# Fitting a nanobody to the loops of HisA1

The starting design was a 119-residue nanobody modelled against HisA1, a histidine biosynthesis isomerase from Ruegeria sp. Every structure and binding effect described here was computed, and however plausible, none was measured.

Target sequence: MMIYPTMELLDGRCVTLDKGNLDAPMIWHVDPVETAKGFAEAGAEWMHLTDFNALQGDSSNQDLVEELIRTAGLPIQLGGGIRSREQAEFWIEKGVGRVVIGTMAAYDPAAVAELAKYYPDQVVLAVDVWQGQVMTEGWRKSGAWTPEAFVKAFGNAPFAGILVTDIDSDMSDLDAQLGLISGLAEQAHSPVIASGVVRSKDDISRLKYLPNISGALVGRALFNKTITLEEAMETAQPNPEPVAEFL

Starting nanobody: EVQLVESGGGLVQPGGSLTLSCAASGFTVSSNYLAWYRQAPGKKRELVAGITSSGSTVYMDSVKGRFTISRDNAKNSVYLQMNSLRAEDTAVYYCATYSQDWKGTFDYWGQGTLVTVSS

Structure prediction before any mutation:
């Protein structure tokens, strides 16, 4: 299972949102560029980047995101404010590894399915869930979709991944979050990436045993130092085959 | 303790220039994110520019190419060079930083400096 160290930007700062609340972010006192380089130095194969200004139609982070793409030293999957084919192509041409698309996919599934075909391995479908509904427009608007219907609408479209986020990440909801992710993973025709469920090594161990879970985002737990990136990646490794009956 | 003191505001004609200064104490500007925010009457406070500890910068769209954020580590200060000023740049400008400890994130704001752009 792949670990995606995750960075979220608001006003040029690394943040974590509590239940998507842009008005009261937790701000991490780290440098975004040095943090991303640290992900590469630790041996991460990918990072995930969300631009919360771009989700609101605000391009204040654009130069910083372009700098991260150039200098981080690992491929980036980028989400936030990608609402058209032209915007997706802009970031692909800047050298982003994958674009993460949610709102556009909810409003025009056919266009996003076509984009995934044209750019193999470069388009990730975002499924952002709050109280059983797919959220759009930066988690501010409940869409017309249940998560299951939304994933089905894309059929066999060749996404690089399906990124499932349960925005309501209360401790009492963890089993429900894993149930949602597992249920979508059973019907999906692309690999599922879990978001918002990793708080410790134990959560990585639980995800590792779910079928069709290709990866997990790890954000808050890295920044609050509950787990190191090296520990997360080690825990996510497949169990070795049993060969040591002679020990 | 963290303190931020802004200066350099005033009355200026459209097309003019001002330099805002933010003197910091209680922390090192080179080790922290600092930003300028502004608030016009009847409007919400908005980001103008920010600078990271590594020197990366962010700017709101309407000021790109006109404003420059910079810092002087020796003076422990952050600056906002404002060129080609417009009437819509009239606001109170605030210097801000953030700290984090085991209790959470804490915001620190200066008292603000008024910039008036008027013919």
């Amino acid at each position: 299972m792949m670990i995606y160290p995750t960075m979220e930007l608001l006003d040029g700062r690394c943040v974590t949102l509590d239940k998507g609340n842009l008005d009261a972010p937790m701000i991490w006192h780290v440098d975004p560029v040095e943090t991303a380089k640290g992900f590469a130095e630790a041996g991460a194969e990918w990072m995930h980047l969300t631009d919360f200004n771009a989700l609101q139609g605000d391009s204040s982070n654009q130069d910083l995101v372009e700098e991260l793409i150039r200098t981080a030293g690992l491929p980036i999957q980028l989400g936030g404010g990608i609402r058209s084919r032209e915007q997706a192509e802009f970031w692909i041409e800047k050298g982003v590894g994958r674009v993460v698309i949610g709102t556009m996919a909810a409003y025009d599934p056919a266009a996003v399915a076509e984009l995934a075909k044209y750019y193999p391995d470069q388009v990730v479908l975002a499924v952002d869930v709050w109280q059983g509904q797919v959220m759009t427009e930066g988690w501010r608007k409940s869409g017309a979709w249940t998560p299951e219907a939304f994933v089905k609408a894309f059929g066999n479209a060749p996404f690089a991944g399906i990124l499932v986020t349960d925005i309501d990440s209360d401790m009492s909801d963890l089993d429900a979050q894993l149930g949602l992710i597992s249920g979508l993973a059973e019907q999906a025709h692309s690999p599922v990436i879990a978001s918002g469920v990793v708080r410790s090594k134990d959560d990585i161990s639980r995800l590792k045993y779910l079928p069709n879970i290709s990866g997990a985002l790890v954000g808050r737990a890295l920044f609050n130092k509950t787990i190191t990136l090296e520990e997360a990646m080690e825990t996510a490794q497949p169990n070795p085959e049993p060969v040591a009956e002679f020990l | 303790e963290v303190q931020l003191v802004e200066s350099g505001g005033g009355l200026v004609q459209p097309g003019g220039s001002l330099t805002l200064s933010c003197a910091a104490s209680g922390f090192t500007v080179s080790s922290n994110y600092l930003a300028w925010y502004r608030q016009a009457p009847g409007k919400k406070r908005e980001l103008v520019a920010g600078i990271t500890s590594s020197g990366s910068t962010v700017y709101m769209d309407s000021v790109k190419g006109r404003f420059t954020i910079s810092r002087d580590n020796a003076k422990n200060s952050v600056y906002l060079q404002m060129n080609s000023l417009r009437a819509e740049d009239t606001a109170v400008y605030y210097c801000a930083t953030y700290s984090q400890d085991w209790k959470g994130t804490f915001d620190y704001w200066g008292q603000g400096t008024l910039v008036t752009v008027s013919s």

Residues are numbered sequentially along each chain, without an antibody numbering scheme.

The nanobody sat on a patch made mostly of loops, using its framework as well as its three binding loops, the CDRs. Its Tyr33, Tyr37 and Leu47 gathered around target Asp11. In CDR2, Thr52, Ser53 and Ser54 hydrogen-bonded to target Asp31, while CDR3 lay along target Ile27, Trp28 and His29. Framework residues Asp61 and Lys64 reached target Ser59.

Each step mutated the current lead, the best design up to that point, and was compared with it.

## 1. Ser54Gly + Lys64Arg

Binder Ser54 hydrogen-bonded to target Asp31 through both side chain and backbone, and Lys64 bonded to the backbone of target Ser59. With glycine and arginine in their places, predicted binding was greatly reduced. The model could no longer place the nanobody reliably. Glycine removes a hydroxyl and loosens the backbone, which may have contributed, but the two mutations were not tested separately.

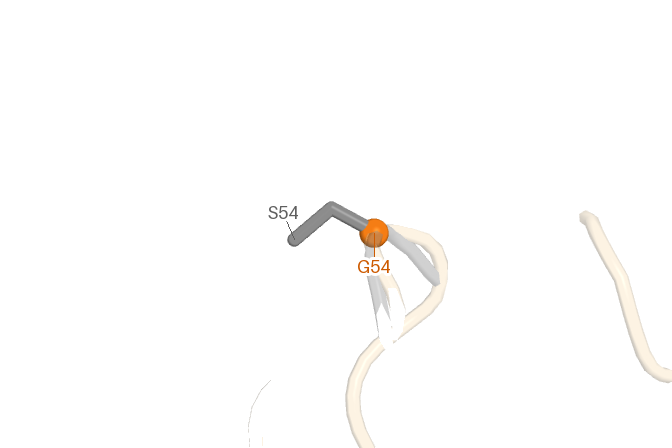
Ser54Gly with the old binder laid onto the new pose; close-ups show old side chains in gray, new ones in orange and any target residues in blue. Each close-up shows one of several predicted models, with close polar atoms joined by dashes; only those that persist from model to model count as bonds in the text.

## 2. Ser54Gly + Thr97Lys

The same glycine was paired with a lysine at CDR3 Thr97, which had no lasting contact with the target. The pair came out far behind the starting design in the prediction. With no dependable pose, the cost of the lost hydroxyl could not be told apart from that of the added charge.

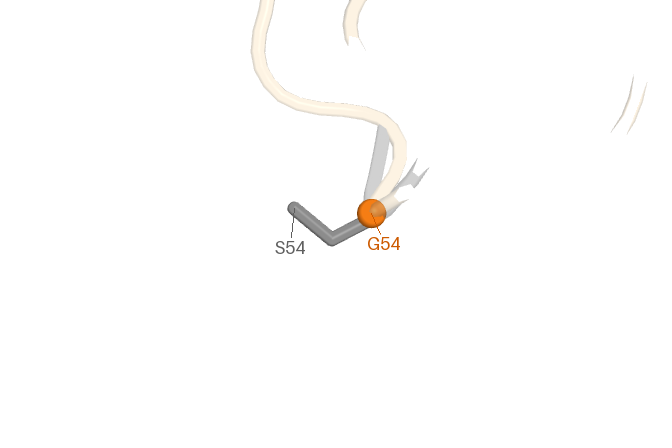
Ser54Gly, with the old binder superimposed on the new pose.

## 3. Ser54Gly + Asp107Val

Here Ser54Gly came with a hydrophobic replacement for CDR3 Asp107, another residue without a regular target partner. Predicted binding was much weaker, and the placement was uncertain. Valine might have altered the shape of CDR3, though no contacts were available to show it.

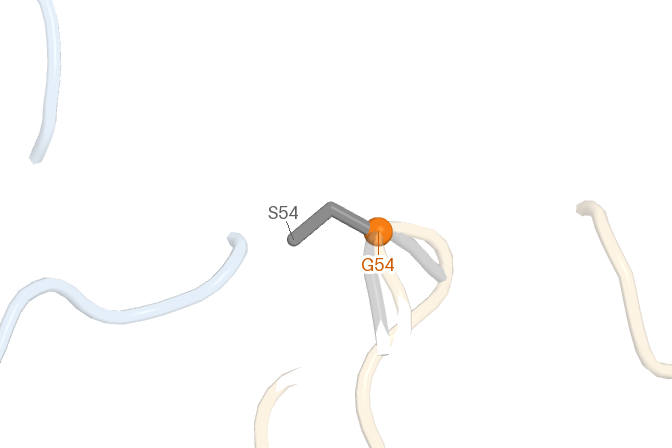
The Ser54Gly site, with the old binder overlaid on this variant's pose.

## 4. Ser54Gly + Gln100Asn

Binder Gln100, which rested against target Trp28, was shortened by one carbon alongside Ser54Gly. The model judged this variant far less likely to bind and found no convincing arrangement. Asparagine keeps the amide but has less reach, so CDR2 and CDR3 may both have lost some grip.

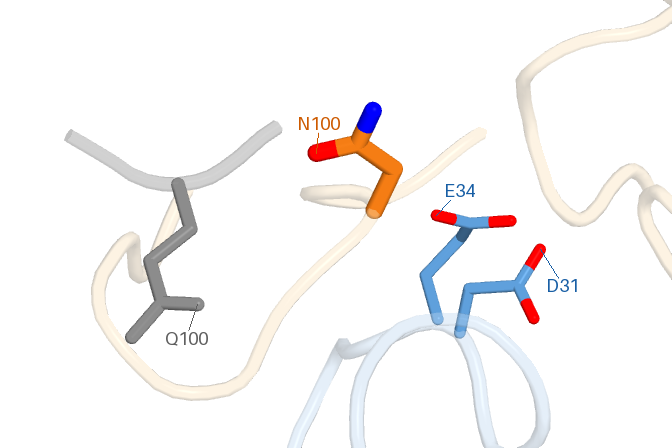
Gln100Asn with target Asp31 and Glu34, the old binder laid onto the new pose.

## 5. Ser54Gly + Tyr98His

Binder Tyr98 hydrogen-bonded to target Arg13 and packed against Arg13, Ile27 and His29. Changing it to histidine, together with Ser54Gly, scored far below the starting design, which remained the current lead. No reliable pose emerged. The smaller ring may have been unable to span those partners, but its effect was not isolated.

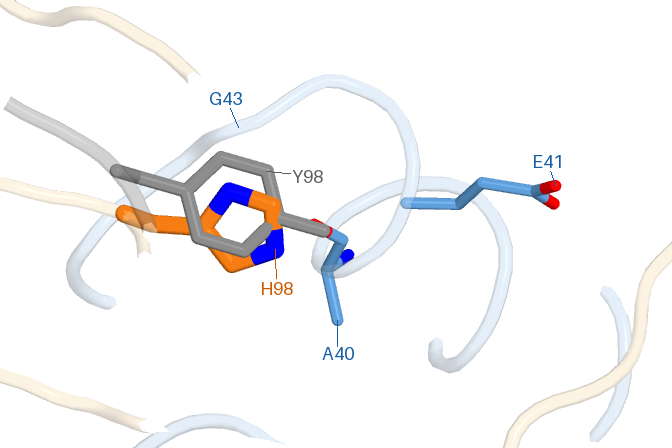
Tyr98His with target Ala40, Glu41 and Gly43, the old binder laid onto the new pose.

## 6. Ser54Gly + Lys64Arg + Lys103Glu

The mutations of step 1, facing target Asp31 and Ser59, were joined by a charge reversal at CDR3 Lys103, which made no persistent contact. Predicted binding was slightly improved, and this became the current lead.

Arg64 kept the bond to target Ser59 and added a salt bridge to Asp63. Gly54 retained its backbone bond to target Asp31, although binder Ser53 lost its bond there. Binder Tyr59 gained a backbone-to-backbone bond with target Ser60.

Only Lys103Glu separated this design from step 1, so it accounted for the large difference between them. Yet Glu103 had no steady partner, leaving the contacts unable to explain the recovery. Longer-range electrostatics is one possibility.

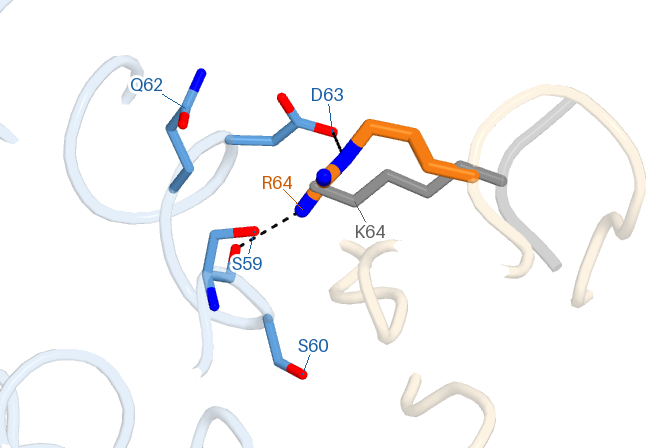
Lys64Arg beside target Ser59, Ser60, Gln62 and Asp63.

## 7. Ser31Leu + Tyr59Thr + Gln100Asn + Gly104Val + Thr105Trp

Binder Tyr59, Gln100 and Thr105 hydrogen-bonded to the target backbone at Ser60, His29 and Ile27, respectively. Ser31 grazed target His29, and Gly104 grazed target Met26. Mutating all five made predicted binding far weaker and left the pose unresolved. Bonds to a backbone need precise spacing, which a shorter amide or a bulky tryptophan could have upset.

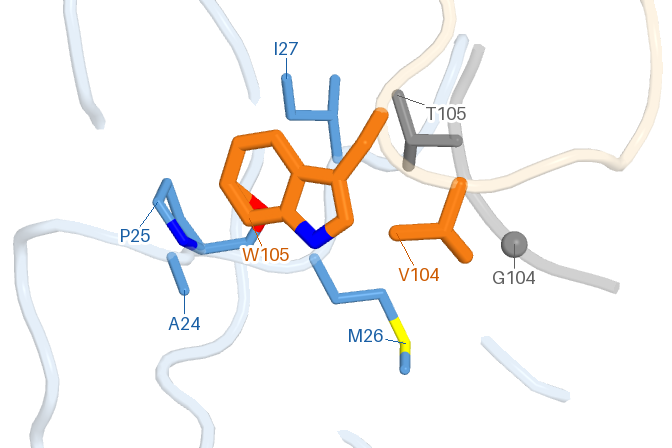
Thr105Trp and Gly104Val near target Ala24, Pro25, Met26 and Ile27.

## 8. Asp61Asn + Arg64Lys + Glu103Lys

This step neutralized binder Asp61, which bonded to target Ser59, and restored lysine at both the salt-bridging Arg64 and the unpartnered Glu103. The variant probably came out behind in the prediction.

Asn61 only brushed target Ser59, and Lys64 kept its backbone bond there without bridging to Asp63. Those losses could explain a decline. The nanobody still held a pose, so combining Gly54 with Lys103 did not always dislodge it.

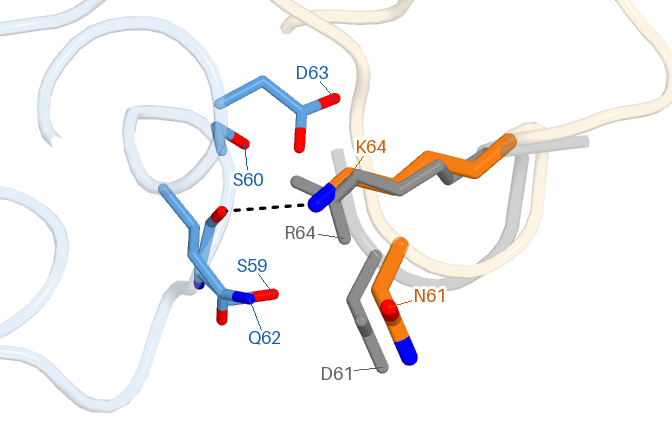
Arg64Lys and Asp61Asn with target Ser59, Ser60, Gln62 and Asp63.

## 9. Arg64Lys + Trp102Phe + Glu103Lys

The same two lysines returned, now with a smaller ring at CDR3 Trp102. Of the three original residues, only Arg64 consistently touched the target, at Ser59 and Asp63. Predicted binding was sharply reduced, with no trustworthy pose. Giving up Glu103 was a plausible cause in light of steps 1 and 6, though the other mutations may have shared the cost.

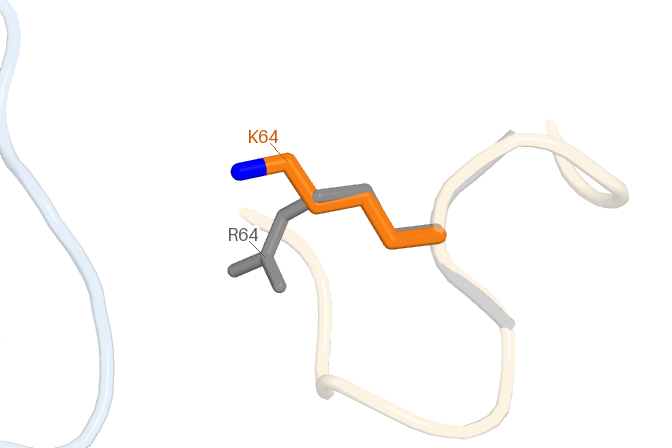
Arg64Lys, with the old binder superimposed on the new pose.

## 10. Val29Phe + Ser53His + Asp101Glu + Trp102Gly + Gly104Lys

These binder positions were lightly engaged: Ser53 skimmed target Asp31, Gly104 skimmed target Met26, and the others had no stable contacts. Predicted binding was stronger, and all five mutations entered the current lead.

His53 packed against target Asp31, while Gly102 and Lys104 made only glancing contacts, and Phe29 and Glu101 no steady ones. Two unchanged residues gained partners: binder Tyr98 and Glu103 both packed against target Trp28, and Glu103 formed a salt bridge with target Arg220. The remodelled CDR3, with a flexible glycine replacing tryptophan, may have let the glutamate turn toward that positive charge.

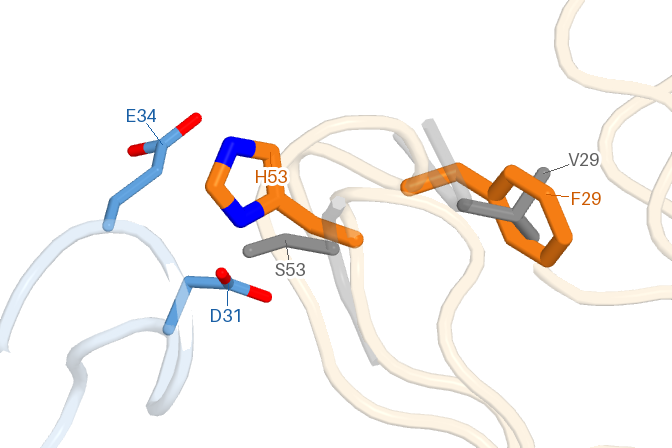
Ser53His and Val29Phe with target Asp31 and Glu34.

## 11. Phe29Val + Arg64Lys + Asp107Glu

Binder Phe29 had no regular target contact, Arg64 bridged to target Asp63, and Asp107 just reached target Ile27. The variant probably scored below the current lead and was set aside.

Lys64 again kept the bond to target Ser59 without the salt bridge, and binder Val58 lost its packing against target Ser60. As in step 8, arginine's longer, broader side chain seemed better suited to reaching Ser59 and Asp63 together.

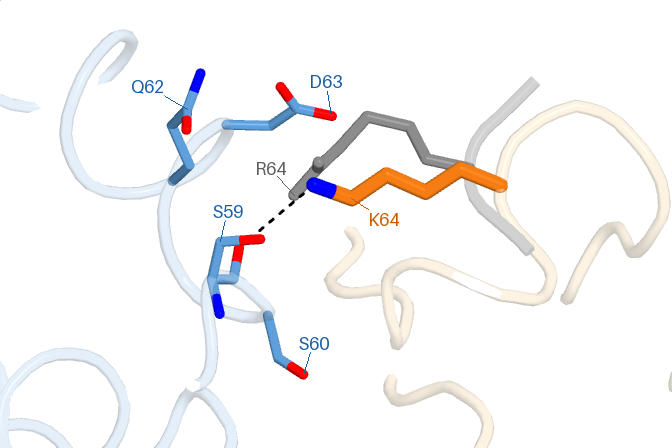
Arg64Lys alongside target Ser59, Ser60, Gln62 and Asp63.

## 12. Ser31His + Tyr33Met + Val58Ser + Gln100Met

Binder Ser31 and Gln100 hydrogen-bonded to target His29, Tyr33 bonded to the backbone of target Asp11, and Val58 nestled against target Gly12, Ser60 and Leu64. After these substitutions the design was far less likely to bind, by the model, and had no settled position. Methionine cannot donate the hydrogen bonds of tyrosine or glutamine, and serine offers little hydrophobic surface, so several anchors probably weakened at once.

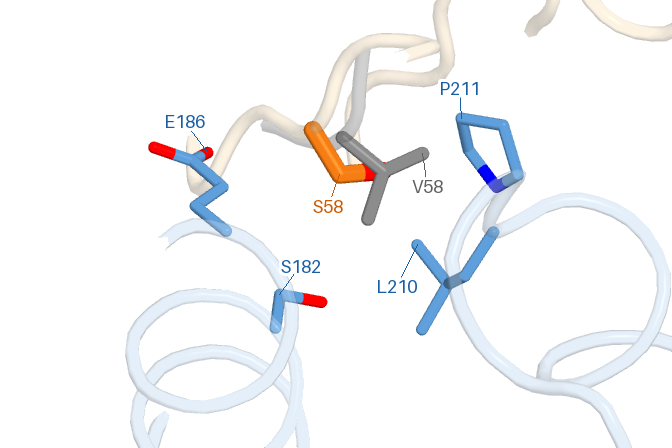
Val58Ser with target Ser182, Glu186, Leu210 and Pro211, the old binder laid onto the new pose.

## 13. Phe29Val + Gly50Ala + His53Gln + Ala96Val + Ser99Thr

Among these binder residues, only His53 had a consistent contact, against target Asp31. The combination improved predicted binding and became the current lead.

Gln53 kept that packing and added a hydrogen bond to the backbone of target Val30, a good use for a flexible amide. Ala50 lightly touched target Asp11. Val29, Val96 and Thr99 stayed off the interface, though the latter two might have stiffened CDR3. Some contacts disappeared, including binder Ser31 with target His29 and binder Tyr98 with target Trp28. No single mutation could be credited.

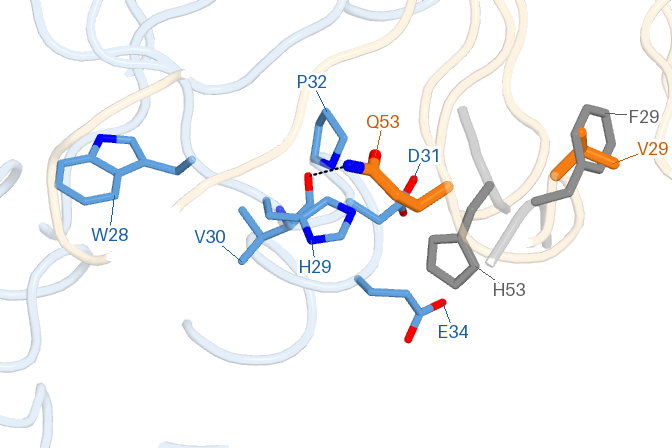
His53Gln and Phe29Val with target Trp28 through Pro32, and Glu34.

## 14. Ala50Gly + Gln53His + Met60Arg

Two reversions, at Ala50 near target Asp11 and Gln53 on target Val30 and Asp31, accompanied a mutation of framework Met60, which grazed target Ser60. Predicted binding was essentially unchanged, so the current lead stayed.

This time His53 also bonded to the target's Val30 backbone, packing along His29 to Asp31. Gly50 lost its light contact, and Arg60 remained peripheral. Histidine and glutamine appeared able to do much the same job here.

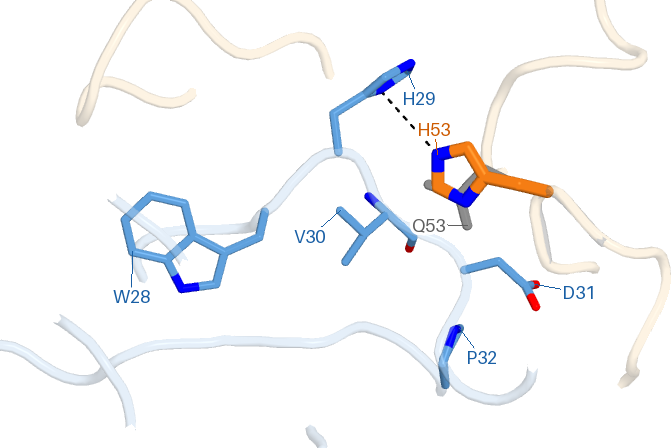
Gln53His beside target Trp28, His29, Val30, Asp31 and Pro32.

## 15. Asn32Gln + Ala50Gly

CDR1 Asn32, hydrogen-bonded to target His29, was lengthened by one carbon, and Ala50 lost the methyl near target Asp11. The pair came out far behind in the prediction, and the model could not settle on a pose. Because Ala50Gly had been tolerated in step 14, albeit in different company, suspicion fell on Asn32Gln, whose amide may have overshot the histidine.

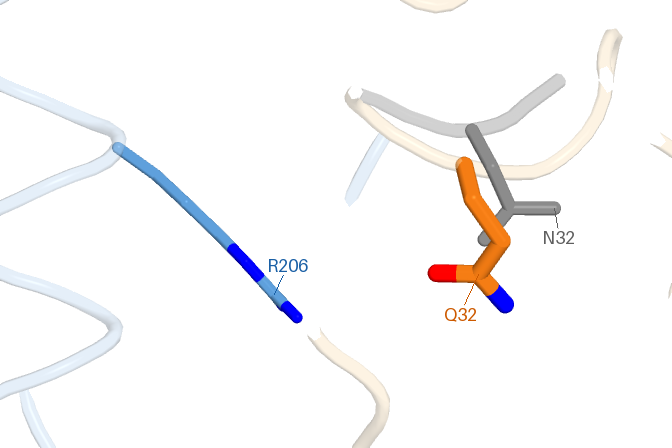
Asn32Gln with target Arg206, the old binder laid onto the new pose.

## The final design

The best design came from step 13, and its predicted binding was far stronger than at the start, with a confidently modelled interface. It carried Gly50Ala + Ser53Gln + Ser54Gly + Lys64Arg + Ala96Val + Ser99Thr + Asp101Glu + Trp102Gly + Lys103Glu + Gly104Lys.

Final nanobody: EVQLVESGGGLVQPGGSLTLSCAASGFTVSSNYLAWYRQAPGKKRELVAAITQGGSTVYMDSVRGRFTISRDNAKNSVYLQMNSLRAEDTAVYYCVTYTQEGEKTFDYWGQGTLVTVSS

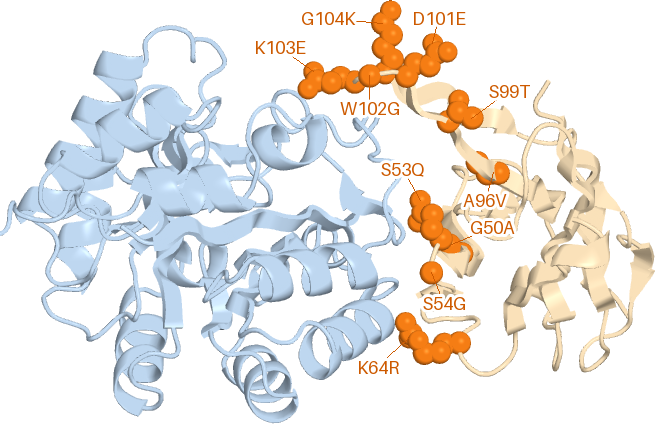
The final complex, with the target pale blue, the binder pale orange and side chains that differ from the start as orange spheres.

## What this target wants from a binder

The predictions favored well-spaced hydrogen bonds along the target's Ile27 to Asp31 loop. On the binder, that meant threonines at 52 and 105, the amides of Asn32 and Gln100, glutamine or histidine at 53, and the backbone at 54. Binder Tyr33, Tyr37 and Leu47 held target Asp11, the Tyr98 ring covered target Arg13, Ile27 and His29, and Val58 gave target Leu64 a hydrophobic partner.

They also favored complementary charges: arginine at binder position 64 for target Asp63, and glutamate at 103, in a CDR3 able to reach target Arg220.

The gains came largely from mutating lightly engaged positions while keeping the main anchors. The predictions argued against restoring lysine at 64 or 103, changing the amide length at 32 or 100, or replacing several anchors together, and Gly54 fared well only in designs with Glu103. Most of these cautions rest on grouped mutations, so they are less certain for any one residue.